Engineer: The target is a Secretin/TonB short N-terminal domain-containing protein from a plant metagenome.

Target sequence: MRLHDALQQYSEITGRSVLYDARQVAGLYSAPVQGVLDPDEALRKLISLSGLSPHFSGADAFMLKARPRGSGELSPLVAQAFHAQVQSRVTQALCDEPALEARTYHLTLLFTVGPERRIEGLRVHAQGRPELEAPVHARLDGLPIGMTAPTDLPQPLTLQLSGQDERVRQECAP

Starting minibinder: PPPARYPRLRGPEETMRRVARIAARDPGLRVREEDGYYIFWFDDPRRTAEDLMEFLARAEDELA

The two are predicted to dock like this:
């Protein structure tokens, strides 16, 4: 299975949102995952052939390409902080969107965080729910992230976002 | 307690302990270890997410 499709399925099944570099995932294939595994172990196995390393921030996950030591390596802590900020700002922006009130959606978001620290080049896909795409796009287009994208972070990014994510429940609670 | 939205960071234990010691030099920067994660945040709400990024970058440079 193509890794992008496998990550979409993973996010839909587990309810865990996943953030990754779209180009690094393009053209890669998932490893088979058999049996009932916890979500962390399942993700590690699913990407085990890809050269990507998973990073977890609470319930959320993001992935970075493993790199040789000492060669322009992106800081793991800086990358973790940036990815968490992106996921938090996107989630907060969607909390009050009436079309998403039921929390039964799954969104695939493709975007860049530009030099003005805002979402640019946004494309929204809501599988099976195309009526959600316009209101989500309106909420997220130009959204301030408030944090400069790290130097050499590969972009564009893909965010597989589930309405069932624990972050959504925590951040959108009344 | 730290705000729920602040990033929960993970890395090698000795690395994270050293980063936490560097954080202790800034009295406005808080640190908490929970369940194998480290959380760093500022008491002053005027300190931004970019300030956190700058701290993390400097701390990692110091460890290099």
């Amino acid at each position: 299975m193509r890794l992008h499709d496998a990550l979409q399925q993973y996010s839909e099944i587990t309810g865990r949102s996943v953030l990754y570099d779209a180009r690094q995932v393009a053209g890669l294939y998932s490893a088979p995952v058999q049996g009932v595994l916890d979500p962390d172990e399942a993700l590690r196995k699913l990407i085990s052939l890809s050269g990507l390393s998973p990073h977890f921030s609470g319930a959320d996950a993001f992935m970075l390409k493993a790199r040789p030591r000492g060669s322009g390596e992106l800081s793991p802590l800086v990358a973790q902080a940036f990815h968490a900020q992106v996921q938090s700002r996107v989630t907060q922006a969607l909390c009050d969107e009436p079309a998403l009130e039921a929390r039964t959606y799954h969104l695939t978001l493709l975007f860049t965080v530009g030099p003005e620290r805002r979402i640019e080049g946004l494309r929204v896909h809501a599988q099976g729910r195309p009526e959600l795409e316009a209101p989500v796009h309106a909420r997220l287009d130009g959204l301030p992230i408030g944090m400069t994208a790290p130097t050499d972070l590969p972009q564009p990014l893909t965010l597989q976002l589930s309405g069932q994510d624990e972050r959504v429940r925590q951040e959108c609670a009344p | 307690p730290p705000p729920a939205r602040y990033p929960r960071l993970r890395g090698p234990e000795e690395t994270m302990r050293r980063v936490a010691r560097i954080a202790a030099r800034d009295p406005g920067l808080r640190v908490r270890e929970e369940d194998g994660y480290y959380i760093f945040w500022f008491d002053d709400p005027r300190r931004t997410a970019e300030d956190l990024m700058e701290f993390l970058a400097r701390a990692e440079d110091e460890l290099a």

Analyst: All structures and binding outcomes here are computed, not measured.

Engineer: What happens with arginine 10 to glutamine and alanine 57 to arginine in the binder?

Analyst: The pair is predicted to be helpful and gives us the working design. Loop position 10 keeps its backbone hydrogen bond to the target's Gln80. In helix 2, Ala57 grazes the target's Val78, while Arg57 finds no lasting partner. The contacts don't explain the gain, and neither substitution can be credited alone.

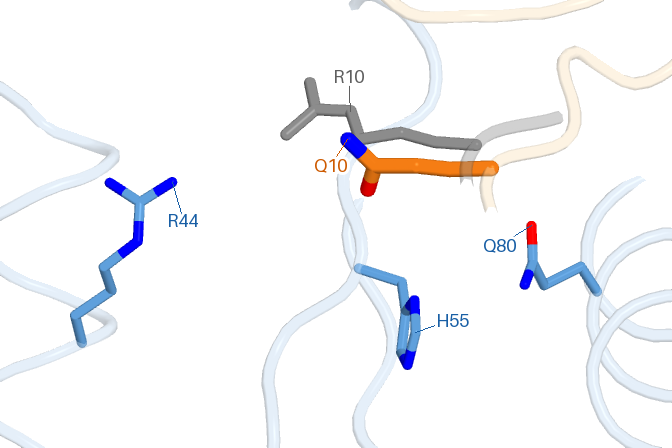
Arginine 10 to glutamine near the target's Arg44, His55 and Gln80, with the old side chain gray, the new one orange and target residues blue. Each close-up shows one of several predicted models, with close polar atoms joined by dashes; the text goes by what most predictions agree on, which may be fewer bonds.

Engineer: And glutamate 50 to phenylalanine, in helix 2?

Analyst: It scores below the working design. Glu50 forms a salt bridge with the target's Arg117 and hydrogen bonds with Thr148. Phenylalanine can do neither and rests against Met147 instead, apparently a poor exchange.

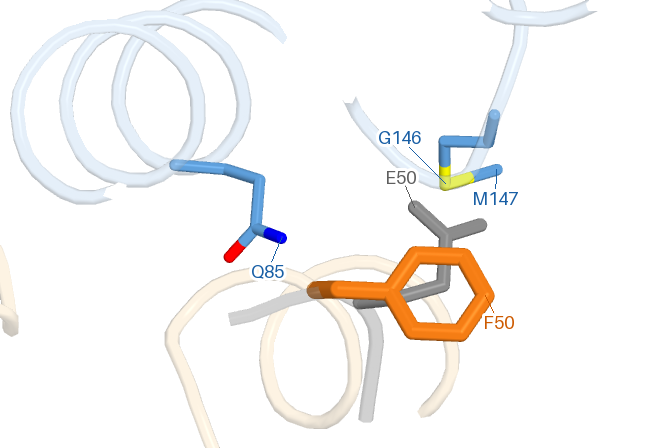
Glutamate 50 to phenylalanine by the target's Gln85, Gly146 and Met147, with the old binder overlaid on the new pose.

Engineer: What about glutamate 60 to arginine, further along that helix?

Analyst: It is predicted to bind worse. Glu60 lies against the target's Gly72 and Leu74 and hydrogen bonds to the backbone of Glu73 and Leu74. Arginine keeps only the Leu74 contact, so in this setting the lost bonds may go uncompensated.

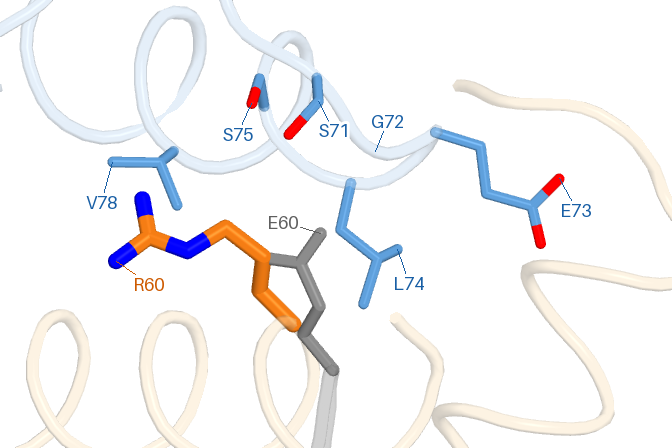
Glutamate 60 to arginine beside the target's Gly72, Glu73, Leu74 and Ser75.

Engineer: How does methionine 53 to tyrosine fare?

Analyst: It is expected to enhance affinity and joins the working design. Met53, in helix 2, contacts the target's Val78 and Met147. Tyrosine keeps those, reaches Phe82 and Thr148, and hydrogen bonds to the Thr148 backbone. A ring with a polar tip seems to suit this hydrophobic patch edged by backbone. Elsewhere, the binder's Arg18 gains a salt bridge with the target's Glu73, and Glu50 leaves Arg117 for the target's Gln85 and Gly146.

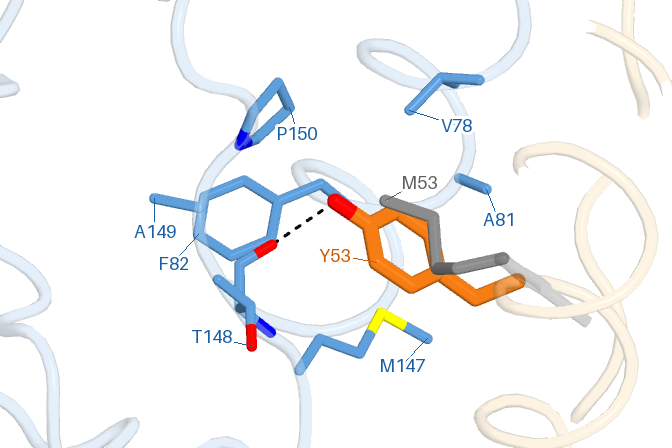
Methionine 53 to tyrosine among the target's Val78, Phe82, Met147 and Thr148.

Engineer: What does proline 2 to methionine do?

Analyst: It makes a poorer predicted binder. Neither residue holds a contact with the target from this terminal loop, so the contacts offer no explanation.

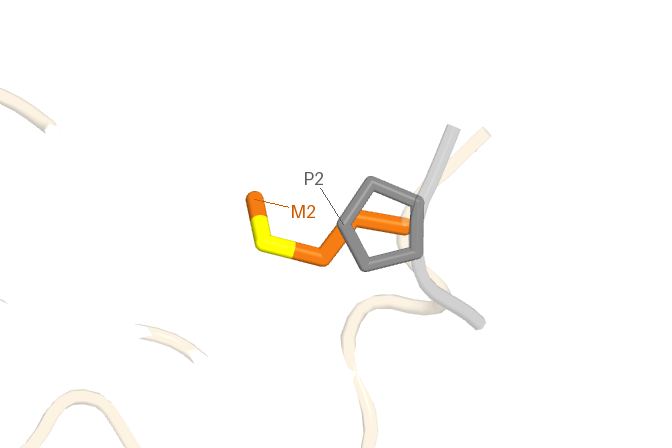
Proline 2 to methionine, with no target residue close enough to draw.

Engineer: Suppose we combine arginine 18 to alanine with leucine 56 to glutamate?

Analyst: That scores far below the working design, and the binder cannot be placed reliably. Helix 1 loses the Arg18 salt bridge to the target's Glu73. Helix 2 gains a charge where Leu56 skims the target's nonpolar Leu74, Leu77, Val78 and Ala81. Either could be costly.

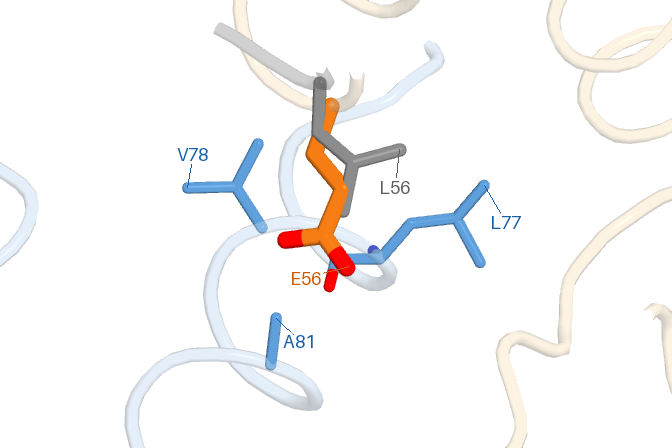
Leucine 56 to glutamate near the target's Leu77, Val78 and Ala81, overlaid on the earlier pose.

Engineer: And leucine 9 to valine, in the loop?

Analyst: It is predicted to be very harmful. Leu9 only brushes the target's Leu77, Gln80 and Ala81, and valine actually sits more firmly against Leu77 and Gln80. However, the binder's Glu50 loses its bond to Gln85, Tyr53 loses Phe82, and Glu60 loses the Ser75 backbone. Leucine's shape may help seat the whole binder.

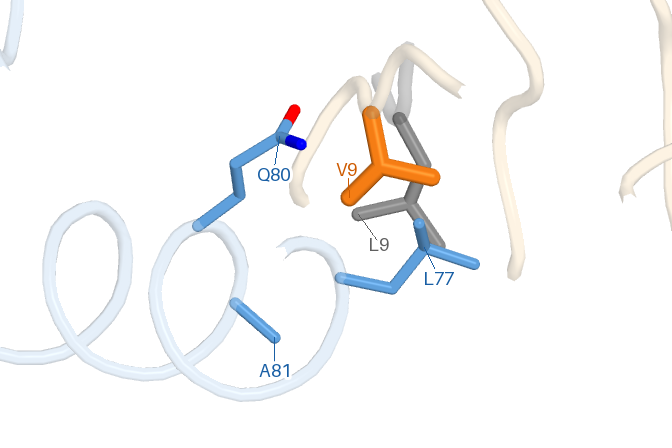
Leucine 9 to valine by the target's Leu77, Gln80 and Ala81.

Engineer: What about leucine 9 to glutamine?

Analyst: It is predicted to bind much worse, with no dependable placement. Glutamine restores length but is polar, which suggests this spot near the target's Leu77 needs both leucine's shape and its hydrophobicity.

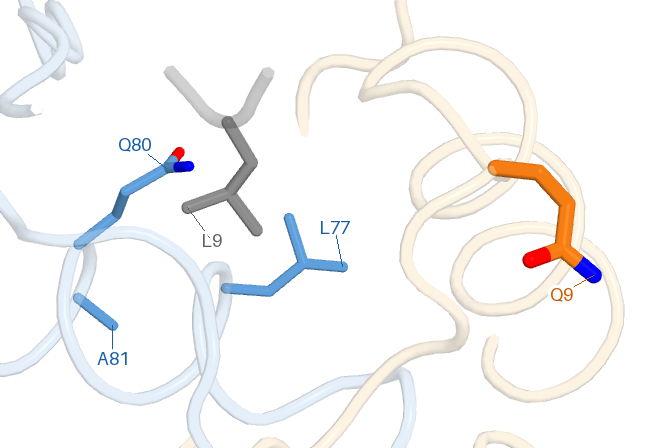
Leucine 9 to glutamine near the target's Leu77, Gln80 and Ala81, overlaid on the earlier pose.

Engineer: How about proline 7 to isoleucine with tyrosine 53 to phenylalanine?

Analyst: Together they are expected to reduce affinity sharply, and the pose is uncertain. Pro7 rests on the target's Ala81 and probably stiffens the loop, while phenylalanine lacks the hydroxyl for bonding to the target's Thr148. Their effects can't be separated here.

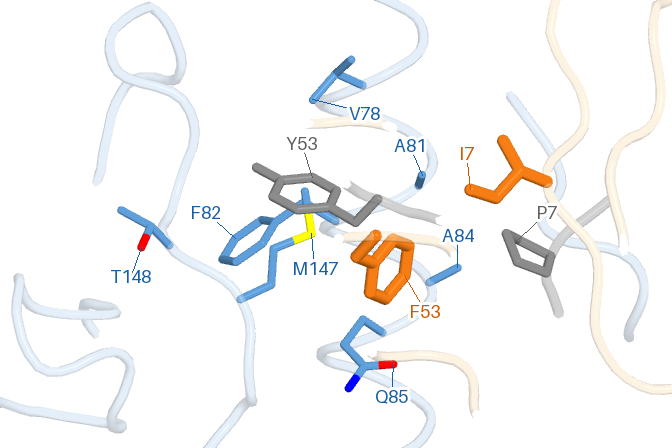
Tyrosine 53 to phenylalanine and proline 7 to isoleucine around the target's Ala81, Phe82 and Thr148.

Engineer: And leucine 56 to tryptophan with arginine 57 to lysine?

Analyst: This is a much poorer predicted binder, with no trustworthy pose. Tryptophan may crowd the target helix that Leu56 lightly touches. Lysine keeps the charge but might not reproduce the contact Arg57 now makes with the target's Val78.

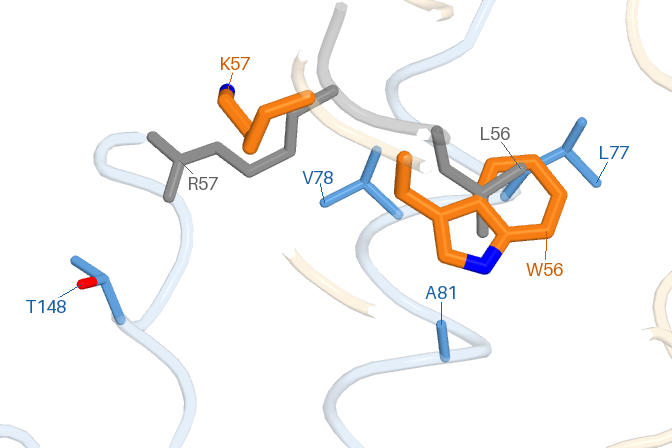
Leucine 56 to tryptophan and arginine 57 to lysine near the target's Leu77, Val78 and Ala81.

Engineer: What comes of arginine 8 to isoleucine?

Analyst: It scores far below the working design. From the loop, Arg8 grazes the target's Ser57, Gly58 and Gln80, and isoleucine still grazes Ser57 and Gln80. So small a contact change doesn't account for the drop.

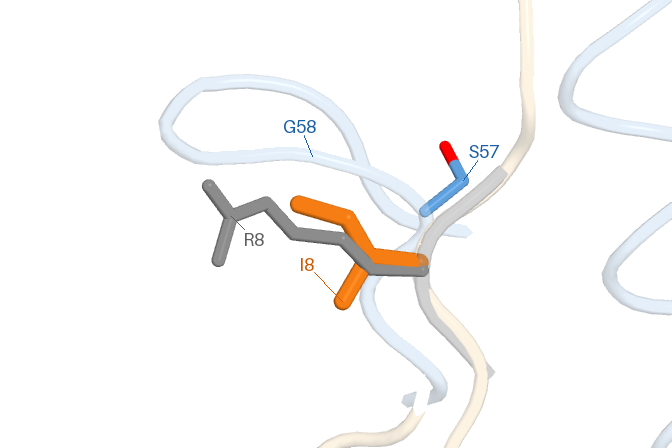
Arginine 8 to isoleucine beside the target's Ser57 and Gly58.

Engineer: And tyrosine 53 to tryptophan?

Analyst: It is predicted to be strongly harmful, leaving the binding position unresolved. The larger ring may not fit between the target's Val78, Phe82 and Met147, and it has no hydroxyl to offer Thr148. Being aromatic is apparently not enough.

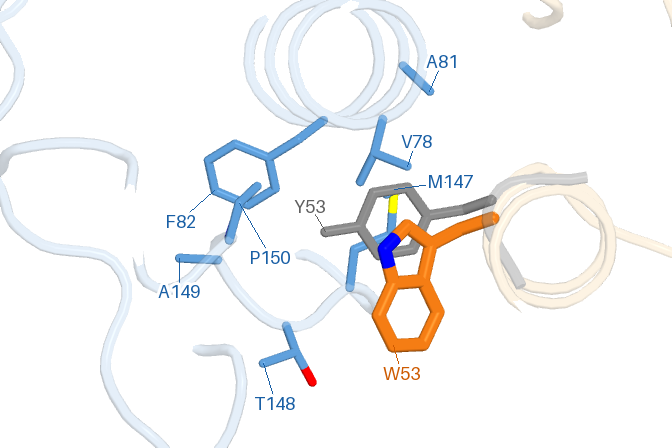
Tyrosine 53 to tryptophan among the target's Val78, Phe82, Met147 and Thr148.

Engineer: What about glycine 11 to arginine plus arginine 18 to lysine?

Analyst: That design is predicted to bind far worse and has no reliable pose. Gly11 sits in the loop just within reach of the target's Leu77, where a long side chain may not fit. Lysine could also pair less well than Arg18 with the target's Glu73. The cause could be either or both.

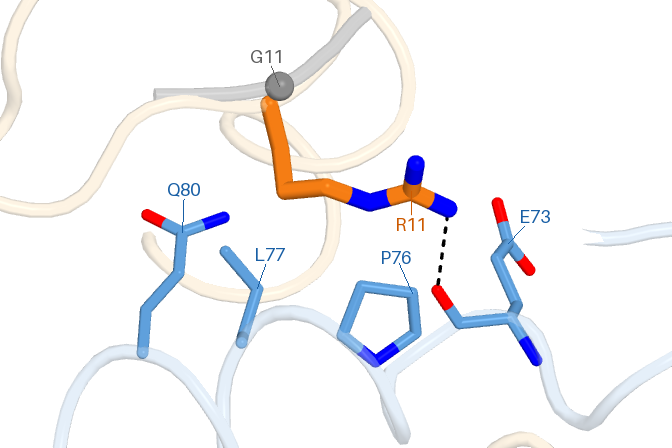
Glycine 11 to arginine near the target's Glu73, Pro76, Leu77 and Gln80.

Engineer: How does methionine 16 to tryptophan do, in helix 1?

Analyst: It is expected to reduce affinity greatly. Met16 nestles against the target's Leu77, whereas tryptophan makes no stable contact, and the binder's Glu50 loses its bond to Gln85. A flexible chain probably fits here better than a rigid ring.

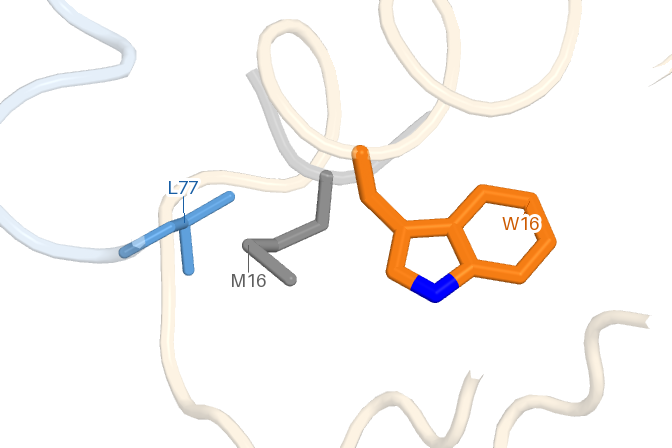
Methionine 16 to tryptophan beside the target's Leu77.

Engineer: And arginine 8 to threonine?

Analyst: It scores below the working design. Thr8 gains backbone hydrogen bonds with the target's His55 and Ser57, but the binder's Glu50 loses Gln85 and Arg57 loses Val78. Like isoleucine, threonine is shorter, uncharged and branched near the backbone, which may suit this loop less well.

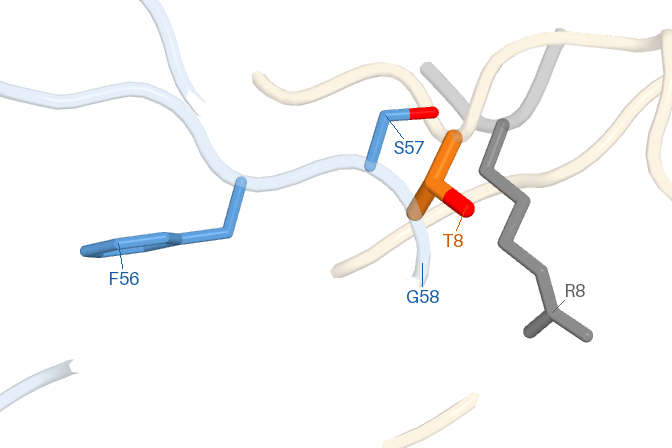
Arginine 8 to threonine by the target's Phe56, Ser57 and Gly58.

Engineer: What happens with tyrosine 53 to phenylalanine and alanine 59 to leucine?

Analyst: The pair makes a far poorer predicted binder that cannot be placed with confidence. The hydroxyl facing the target's Thr148 goes, and helix 2 gains bulk where Ala59 skims the target's Leu74. Both designs with Phe53 point toward the hydroxyl mattering, but neither isolates it.

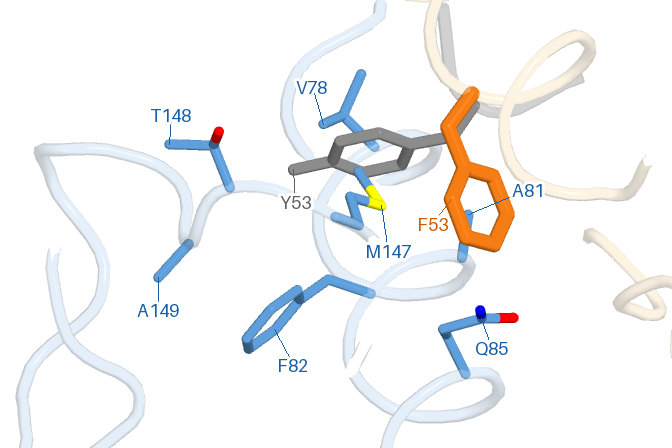
Tyrosine 53 to phenylalanine near the target's Val78, Phe82, Met147 and Thr148.

Engineer: What about glutamate 60 to arginine on the current working design?

Analyst: This time it is predicted to bind better, and it is carried forward. Glu60 here touches the target's Leu74 and hydrogen bonds to Ser75. Arginine gives up that bonding but lays its long chain across Leu74 and Val78. The earlier attempt lacked Tyr53 and didn't reach Val78, so tyrosine may seat the helix in a way that makes the trade worthwhile.

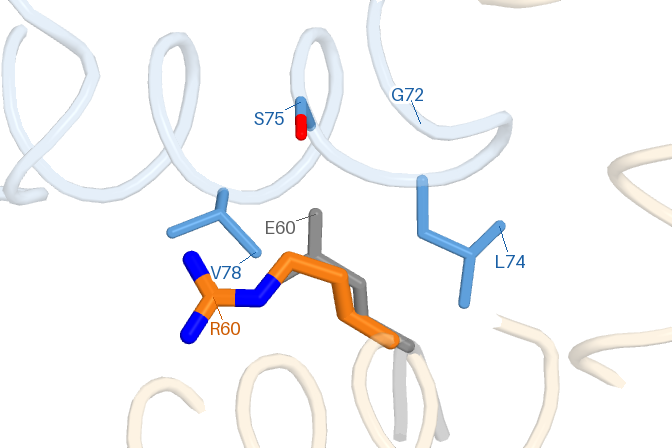
Glutamate 60 to arginine beside the target's Leu74, Ser75 and Val78.

Engineer: With Arg60 in place, how does leucine 9 to valine fare?

Analyst: It again scores far below the working design, now without a credible pose. Leucine's light contact with the target's Leu77, Gln80 and Ala81 seems to understate its role.

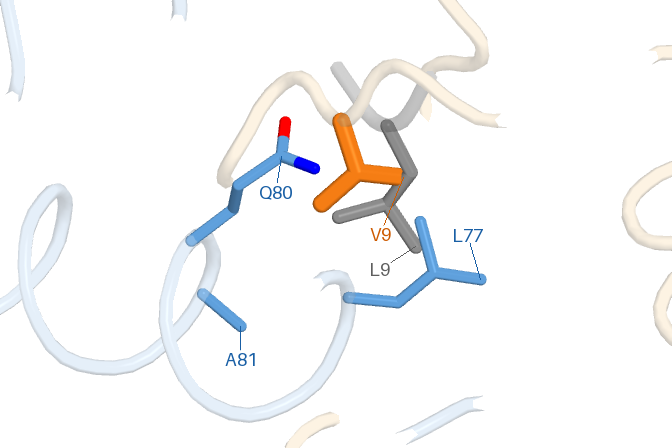
Leucine 9 to valine near the target's Leu77, Gln80 and Ala81.

Engineer: And proline 1 to methionine together with leucine 9 to valine?

Analyst: That is predicted to be very harmful, with the placement again uncertain. Pro1 has no lasting target contact, and valine alone already produces a large drop, so methionine shows no sign of offsetting it.

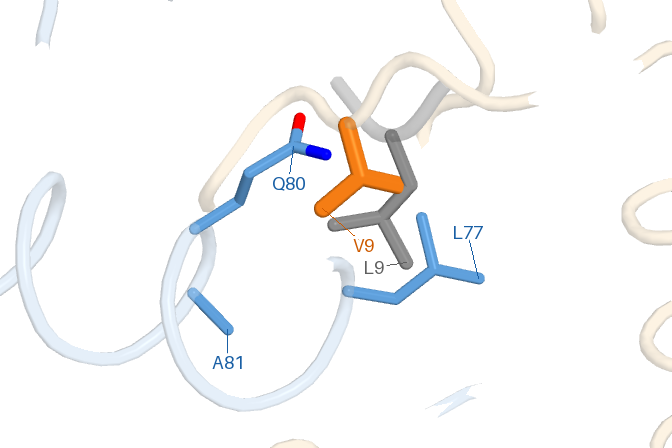
Leucine 9 to valine, from the paired substitution, by the target's Leu77, Gln80 and Ala81.

Engineer: Which design is best overall?

Analyst: The one carrying Gln10, Tyr53, Arg57 and Arg60. It scores far above the start, with a confidently predicted interface.

Final sequence: PPPARYPRLQGPEETMRRVARIAARDPGLRVREEDGYYIFWFDDPRRTAEDLYEFLRRARDELA

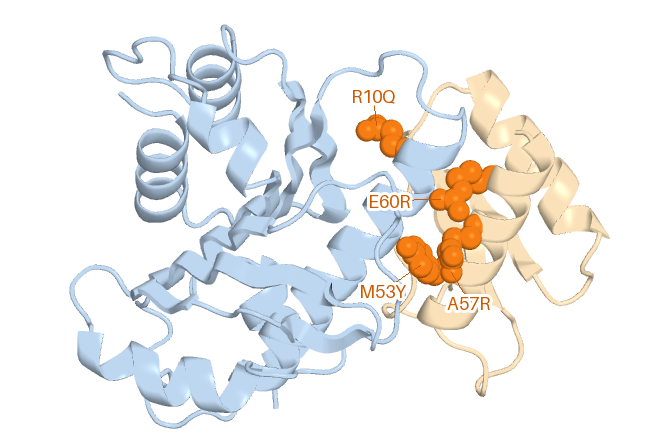
The final complex, with the target pale blue, the binder pale orange and side chains that differ from the start as orange spheres.

Engineer: So what does this target want from a binder?

Analyst: The predictions favor nonpolar cover along the target helix: the binder's Val19, Arg60 and Leu63 on Leu74, Met16 on Leu77, Arg57 and Arg60 on Val78, and Pro7 on Ala81. They favor tyrosine at binder position 53, contacting the target's Val78, Phe82 and Met147 and bonding to the Thr148 backbone. Arginine at 60 is favored only with that tyrosine present.

Polar contacts border this patch. The binder's acidic Glu50 meets the target's Gln85 and Arg89, Thr15 and basic Arg18 meet Glu73, and Gln10 makes a backbone bond with Gln80.

The predictions argue against tryptophan at binder positions 16 or 53, phenylalanine at 50, and replacing Pro2, Arg8 or Leu9, however slight their contacts look. Bulk or charge at 11, 56 or 59 is also suspect, though seen only in paired substitutions.